Researcher: The target is alkylmercury lyase from Actinomycetes, possibly just one domain of it: MELRVLAVPDCPNLPLLLHRLRRALPEALAGDVVVDTVRNEAQAARLGMHGSPTLLVDGRDPFAPSGDTPTGLASRTYRGADGHAEGAPSVAQLVDAVRSPRGGRTTAPPP

The starting binder is a nanobody: EVQLLESGGGEVQPGGSLRLSCAASGFLFSTSIMSWYRQAPGKQREWVSIINGDGRTKYAESVKGRFTISRDNAKNTLYLQMSSLRAEDTAVYYCARAEVRNGRVDLDNIFPYWGQGTLVTVKP

The two are predicted to dock like this:
């Protein structure tokens, strides 16, 4: 399993995402990720960053928005089951995202 | 060795104000990204505010307009000025050094240095 995080320079939610990601991974598993700093719109489009920060699990964004949402450098919001918006996914959302990345909803297109 | 020591917590009435301090040593404070987190009883630790080395700041939506993060690089001290305090602000507040480099990152070493925390209680 490859974990990669895309973020703009000095993204304030990057440390929060990484902190929650560590808690979502089993303690016995090494907590290595690759952080790519995204500095411009062309990089965001090429890498698939729909706002900062973006998590990629095996090259895929498990929280991918609808196909109408543009890539970009803006701060990203994540919504939990309760509808609250935050700057990073919850620990529970991250557990679900890393548990079975090849599951049936990976590349599921919007309906 | 890295040390972070929070102070300034206490009991306050709703609508009151407090100023938290975090004394830092053992690292180059002036270039570090510093942040405040808090943890209410029975809840996960949540991000409150961040300040980078050049002074740019950001805030969680729940505290925006009420809290102000600042730093004094000459004194190696991080501050959080809290105003218009509410009951939901009751928590232990932690100072943290954020160190995230481009490239490979060891998640066990992102926040290796948290302070002991300082308790803020907003009475009902």
């Amino acid at each position: 399993m490859e974990l990669r995080v895309l973020a703009v320079p000095d993204c304030p939610n990057l440390p929060l995402l990484l902190h929650r990601l560590r808690r979502a991974l089993p303690e016995a598993l090494a907590g290595d990720v690759v952080v790519d700093t995204v500095r411009n719109e062309a990089q965001a489009a090429r890498l698939g960053m729909h706002g900062s920060p973006t998590l990629l699990v095996d090259g895929r964004d498990p929280f991918a928005p609808s196909g109408d949402t543009p890539t970009g450098l803006a701060s990203r919001t994540y919504r939990g089951a309760d509808g609250h918006a935050e700057g990073a996914p919850s620990v529970a959302q991250l557990v679900d995202a890393v548990r079975s990345p090849r599951g049936g909803r990976t590349t599921a297109p919007p309906p | 060795e890295v040390q972070l020591l929070e102070s300034g917590g206490g009991e306050v009435q709703p609508g009151g104000s407090l100023r938290l301090s975090c004394a830092a040593s053992g690292f180059l404070f002036s270039t570090s990204i510093m942040s405040w987190y808090r943890q209410a009883p029975g809840k996960q630790r949540e991000w409150v505010s961040i300040i980078n080395g050049d002074g740019r700041t950001k805030y969680a939506e729940s505290v925006k307009g009420r809290f102000t993060i600042s730093r004094d690089n000459a004194k190696n001290t991080l501050y959080l000025q809290m105003s218009s305090l509410r009951a939901e602000d009751t928590a232990v507040y932690y100072c943290a050094r954020a160190e995230v480099r481009n490239g490979r990152v060891d998640l066990d070493n992102i926040f290796p240095y948290w302070g002991q925390g300082t308790l803020v209680t907003v009475k009902p």

How does it sit?

Modeller: The prediction gives it no reliable placement. All structures and binding effects here are computed, and would take experiments to confirm. Numbering runs sequentially along each chain, without an antibody scheme.

Researcher: What does R56Q do in the binder's CDR2?

Modeller: Arg56 has no dependable contacts to begin with. Predicted affinity holds about level, and the glutamine mutant is just as hard to place. The starting design remains our template, the best so far on which each mutant is built.

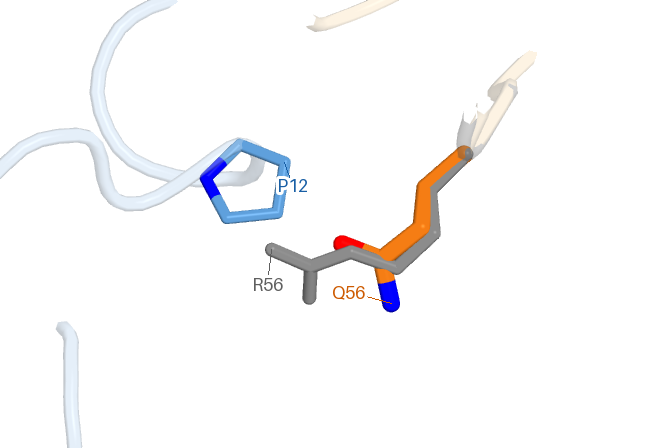
R56Q near target Pro12, with the old binder laid onto the new pose, the old side chain gray, the new one orange and the target blue. Only one of the repeated predictions is pictured each time, with dashes for its possible hydrogen bonds; a bond that most other predictions lack is treated as absent in the text.

Researcher: And D108S, in CDR3?

Modeller: Asp108 likewise has no assignable partner. The mutant ranks lower and still lacks a settled pose, so simply removing this negative charge seems not to help.

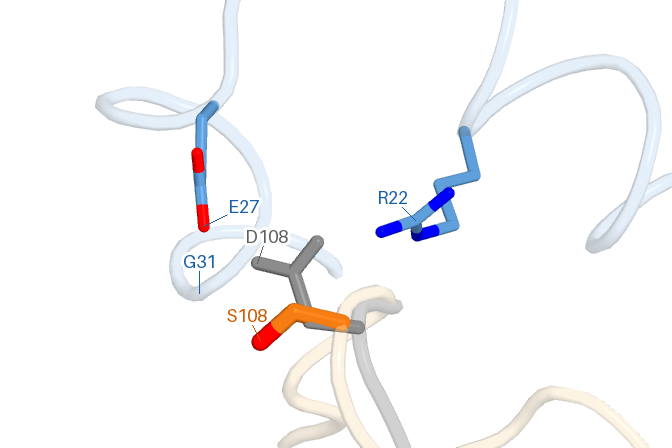
D108S with target Arg22, Glu27 and Gly31.

Researcher: What about D108R, at that same aspartate?

Modeller: Predicted affinity rises, and this becomes the template. The binder now takes a definite pose, with Arg108 against target Ala30. A long, positive side chain may suit the area around target Glu27.

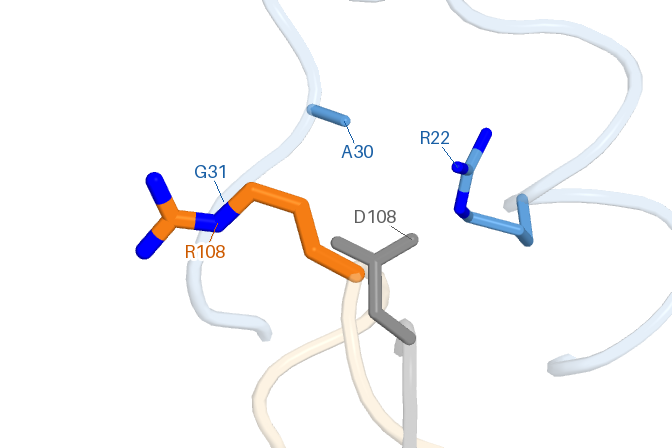
D108R with target Arg22, Ala30 and Gly31.

Researcher: Then R108E?

Modeller: That replaces the arginine resting on target Ala30. The mutant comes out far behind in the prediction, and its placement becomes uncertain. Repulsion from target Glu27 is one possible cause.

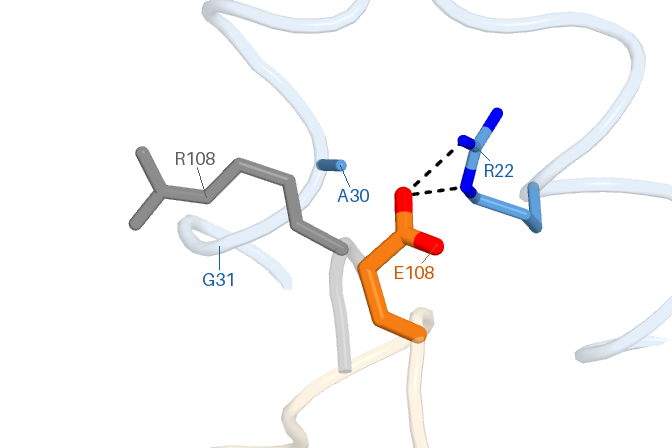
R108E with target Arg22, Ala30 and Gly31.

Researcher: How does N52R fare in CDR2?

Modeller: Asn52 only grazes target Asp10. With arginine, predicted affinity falls sharply and no clear pose remains. The charges look complementary, but the longer side chain may not fit.

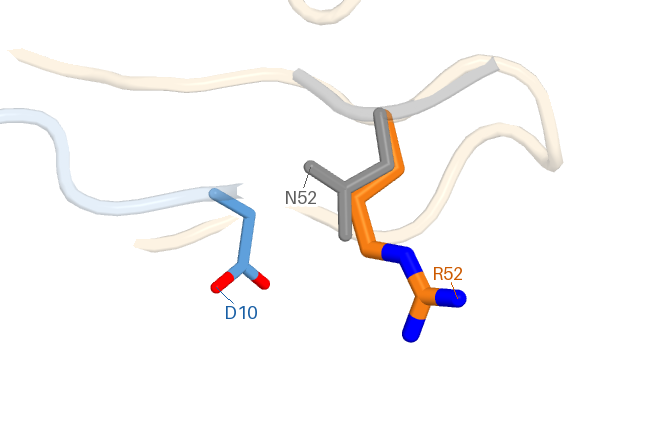
N52R near target Asp10, with the mutant laid onto the earlier design's pose.

Researcher: What happens with G103Y in CDR3?

Modeller: Gly103 makes a backbone-to-backbone hydrogen bond with Val35, in a target strand. The mutant ranks far lower and cannot be placed reliably. A rigid ring may obstruct the close approach of the two backbones.

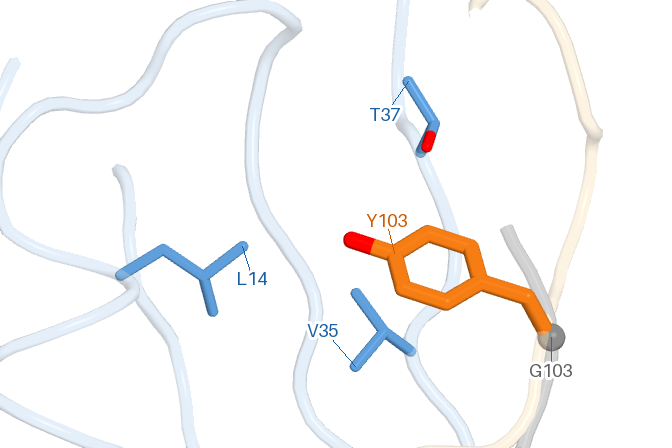
G103Y with target Leu14, Val35 and Thr37.

Researcher: And R108L?

Modeller: Again the starting contact is Arg108 on target Ala30. Predicted affinity falls, and the pose is no longer secure. Leucine offers hydrophobic packing alone, which suggests that arginine's charge or reach matters.

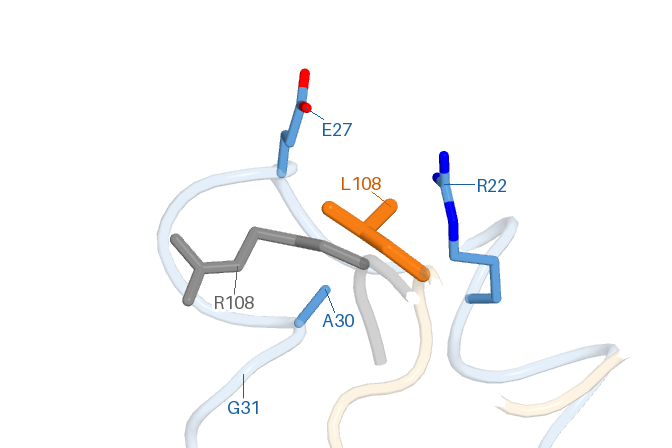
R108L with target Arg22, Glu27, Ala30 and Gly31.

Researcher: What about G103W?

Modeller: Tryptophan replaces the glycine paired with target Val35, and comes out far behind in the prediction. As with tyrosine, no dependable pose emerges, so aromatic bulk seems poorly accommodated here.

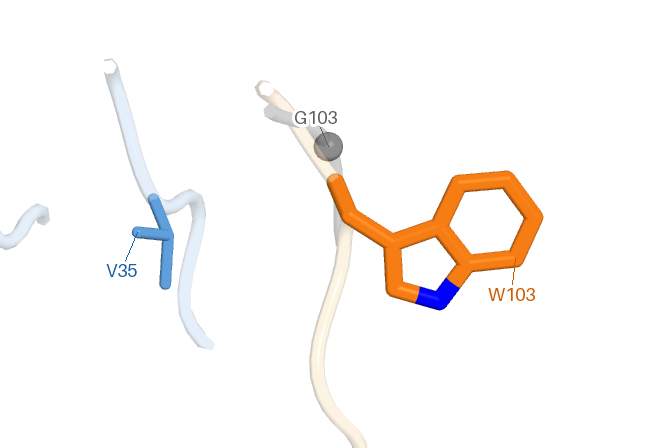
G103W beside target Val35.

Researcher: Suppose CDR3 takes A98I and V100L together.

Modeller: Ala98 lightly touches target Pro15, while Val100 lies against target Leu14, Leu18 and Val35. The pair ranks lower. Ile98 packs against Pro15, but Leu100 keeps only Val35, and the pose shifts. Binder Ile50, Asn52 and Lys58 gain packing, while binder Tyr37 leaves target Leu16 and hydrogen bonds to target Arg20 and Thr37 disappear. Extra bulk may displace the binder, though neither mutation can be blamed alone.

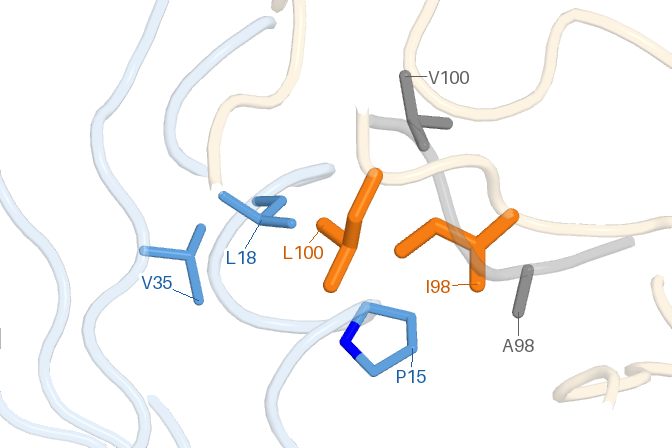
A98I and V100L with target Pro15, Leu18 and Val35, the old binder laid onto the new pose.

Researcher: What does G103R do to the design?

Modeller: It changes the same glycine bonded to target Val35, and predicted affinity is essentially unchanged. Arg103 preserves that bond and forms a salt bridge with target Asp36, but approaches the like charge of target Arg4. Binder Asn102 and Arg104 also lose contacts with target Thr37 and Asp32, so gains and losses may cancel. A flexible side chain is apparently tolerated, though the template keeps glycine.

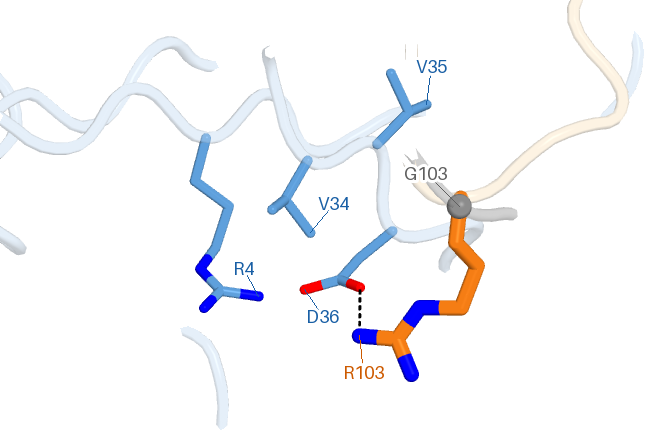
G103R with target Arg4, Val34, Val35 and Asp36.

Researcher: How about K58I in CDR2 with V105F in CDR3?

Modeller: Lys58 has no consistent partner. Val105 touches target Val35 and pairs its backbone with target Val33. Predicted affinity rises greatly, and both mutations enter the template.

Ile58 lies against target Pro12, Asn13 and Leu16, while Phe105 keeps valine's contacts and also reaches target Leu18. The pose shifts: binder Ile33 meets target Pro15, framework Tyr37 moves from target Leu16 to His19, and framework Trp47 from target Pro12 to Leu16. Binder Arg45 loses its backbone hydrogen bond to target Arg20. Fuller coverage of the helix's hydrophobic face probably explains the gain, but the credit belongs to the pair.

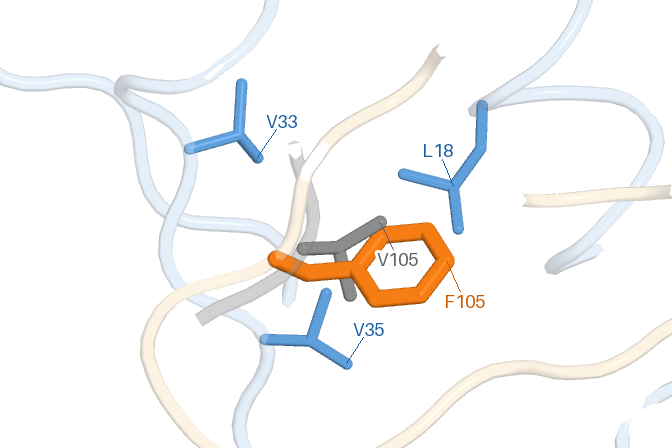
V105F with target Leu18, Val33 and Val35.

Researcher: And D106T with I110Q, both in CDR3?

Modeller: Asp106 rests on target Gly31, and Ile110 on target Pro15, Leu18 and His19. This mutant ranks far lower. Thr106 merely brushes Gly31, and Gln110 just reaches target Arg22. Binder Arg108 trades packing on Arg22 for a backbone hydrogen bond, binder Phe111 meets target Leu18, and binder Arg56 leaves target Pro12. Losing isoleucine's hydrophobic cover is a plausible cause, although the two mutations are not separated.

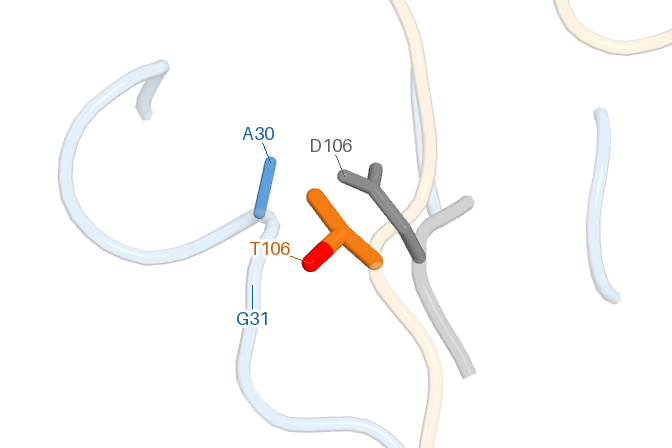
D106T with target Ala30 and Gly31.

Researcher: What of A98G by itself?

Modeller: In this template, Ala98 sits against target Pro15. Glycine comes out behind in the prediction and holds no steady contact. Binder Phe111 and Asn102 gain packing on target Pro15 and Thr37, but binder Tyr37 loses target His19. Alanine's methyl probably fills a small space, and glycine may also loosen the loop.

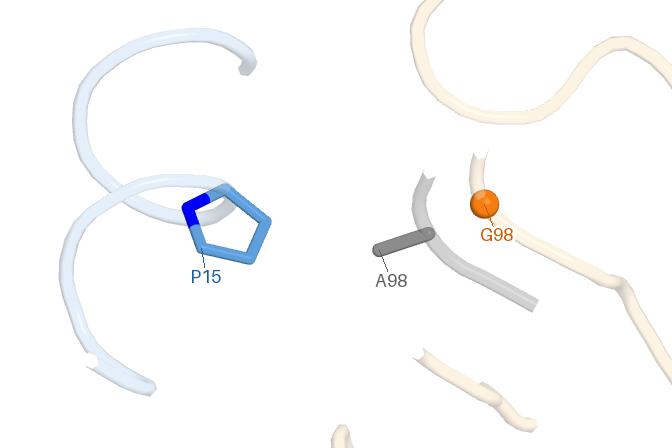
A98G beside target Pro15.

Researcher: How does F111Y compare?

Modeller: Phe111, in CDR3, skims target Pro15 and His19. The mutant ranks higher and becomes the template. Tyr111 itself only grazes Pro15, while binder Asn52 gains a hydrogen bond to target Asp10. The effect may be indirect, since tyrosine's own contacts do not explain it.

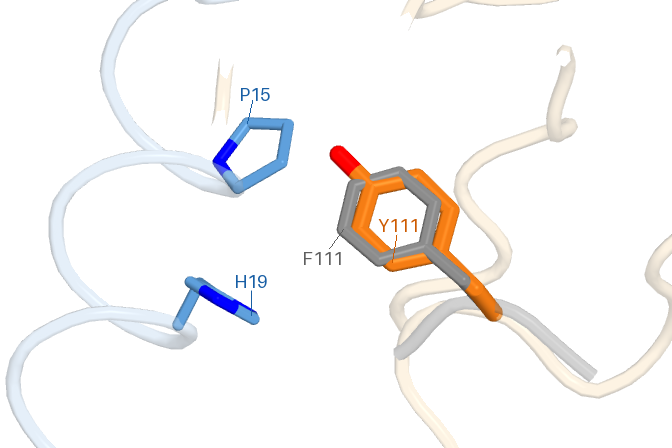
F111Y with target Pro15 and His19.

Researcher: Back in CDR2, what about R56K?

Modeller: Arg56 now lies on target Pro12 and hydrogen-bonds to target Ser75. The prediction puts the two designs about level. Lysine makes both contacts, suggesting either long, positive side chain serves, although the bond from binder Asn52 to target Asp10 is lost. Arginine stays.

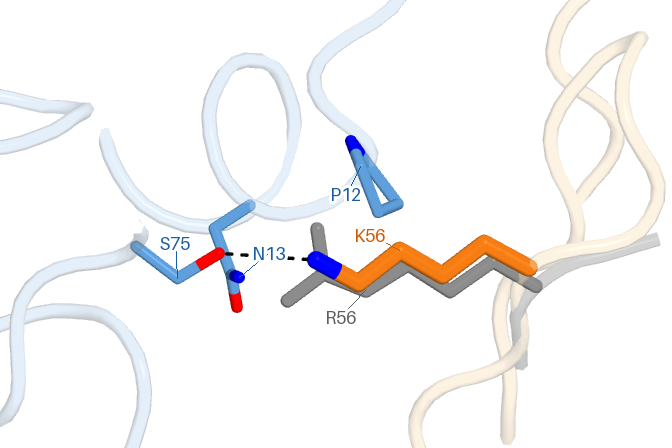
R56K with target Pro12, Asn13 and Ser75.

Researcher: And F105S?

Modeller: Phe105 covers target Leu18 and Val35, with its backbone bonded to target Val33. Predicted affinity falls. Serine retains only the backbone bond, and binder Tyr111 takes over from Ile110 against target His19. The ring's packing seems to add something that backbone pairing cannot supply.

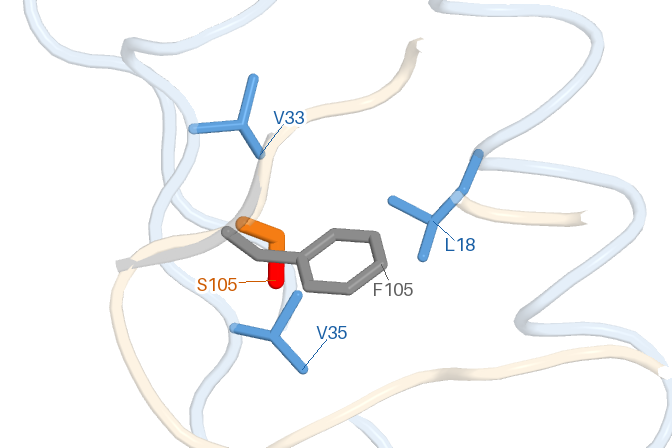
F105S with target Leu18, Val33 and Val35.

Researcher: What does D106N give?

Modeller: Asp106 contacts target Gly31, and the ranking hardly moves when it changes. Asn106 keeps that contact, binder Arg108 gains a hydrogen bond to the backbone of target Glu27, and binder Tyr111 settles on target His19. The negative charge appears dispensable, but the template retains aspartate.

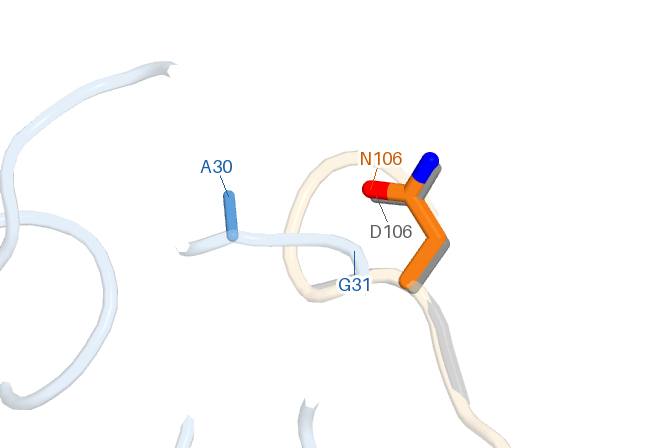
D106N with target Ala30 and Gly31.

Researcher: Which design is best overall?

Modeller: The one carrying K58I, V105F, D108R and F111Y, which ranks far higher than the start and has a confidently predicted interface: EVQLLESGGGEVQPGGSLRLSCAASGFLFSTSIMSWYRQAPGKQREWVSIINGDGRTIYAESVKGRFTISRDNAKNTLYLQMSSLRAEDTAVYYCARAEVRNGRFDLRNIYPYWGQGTLVTVKP

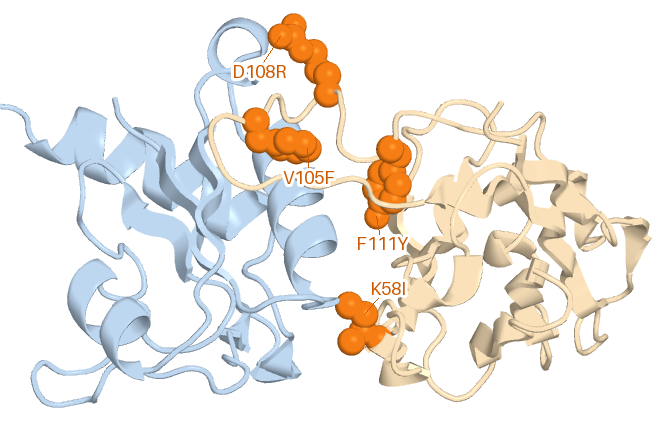
The whole final complex, with the target pale blue, the binder pale orange and side chains that differ from the start as orange spheres.

Researcher: So what does this target want from a binder?

Modeller: The predictions favor hydrophobic cover over target Pro12, Pro15, Leu16 and Leu18. On the binder, that means Ile58, Phe105 and Ile110, supported by Ile33, Trp47 and Ile50, with compact Ala98 and Val100. They also favor CDR3 backbone bonds from Gly103, Phe105 and Leu107 to target Val35, Val33 and Ala30, with Leu107's side chain lying between helix and strand.

Around that core, they prefer tyrosine at binder position 111 and arginine at 108, which forms a salt bridge with target Glu27 in the final model. Binder Asn52 supplies hydrogen bonds to target Asp10, while lysine at 56, arginine at 103 and asparagine at 106 are tolerated.

In the binder, the predictions argue against aromatic rings at 103, arginine at 52, and acidic residues, serine or leucine at 108. They also disfavor trimming 98 or 105, enlarging 98 and 100 together, and combining threonine at 106 with glutamine at 110.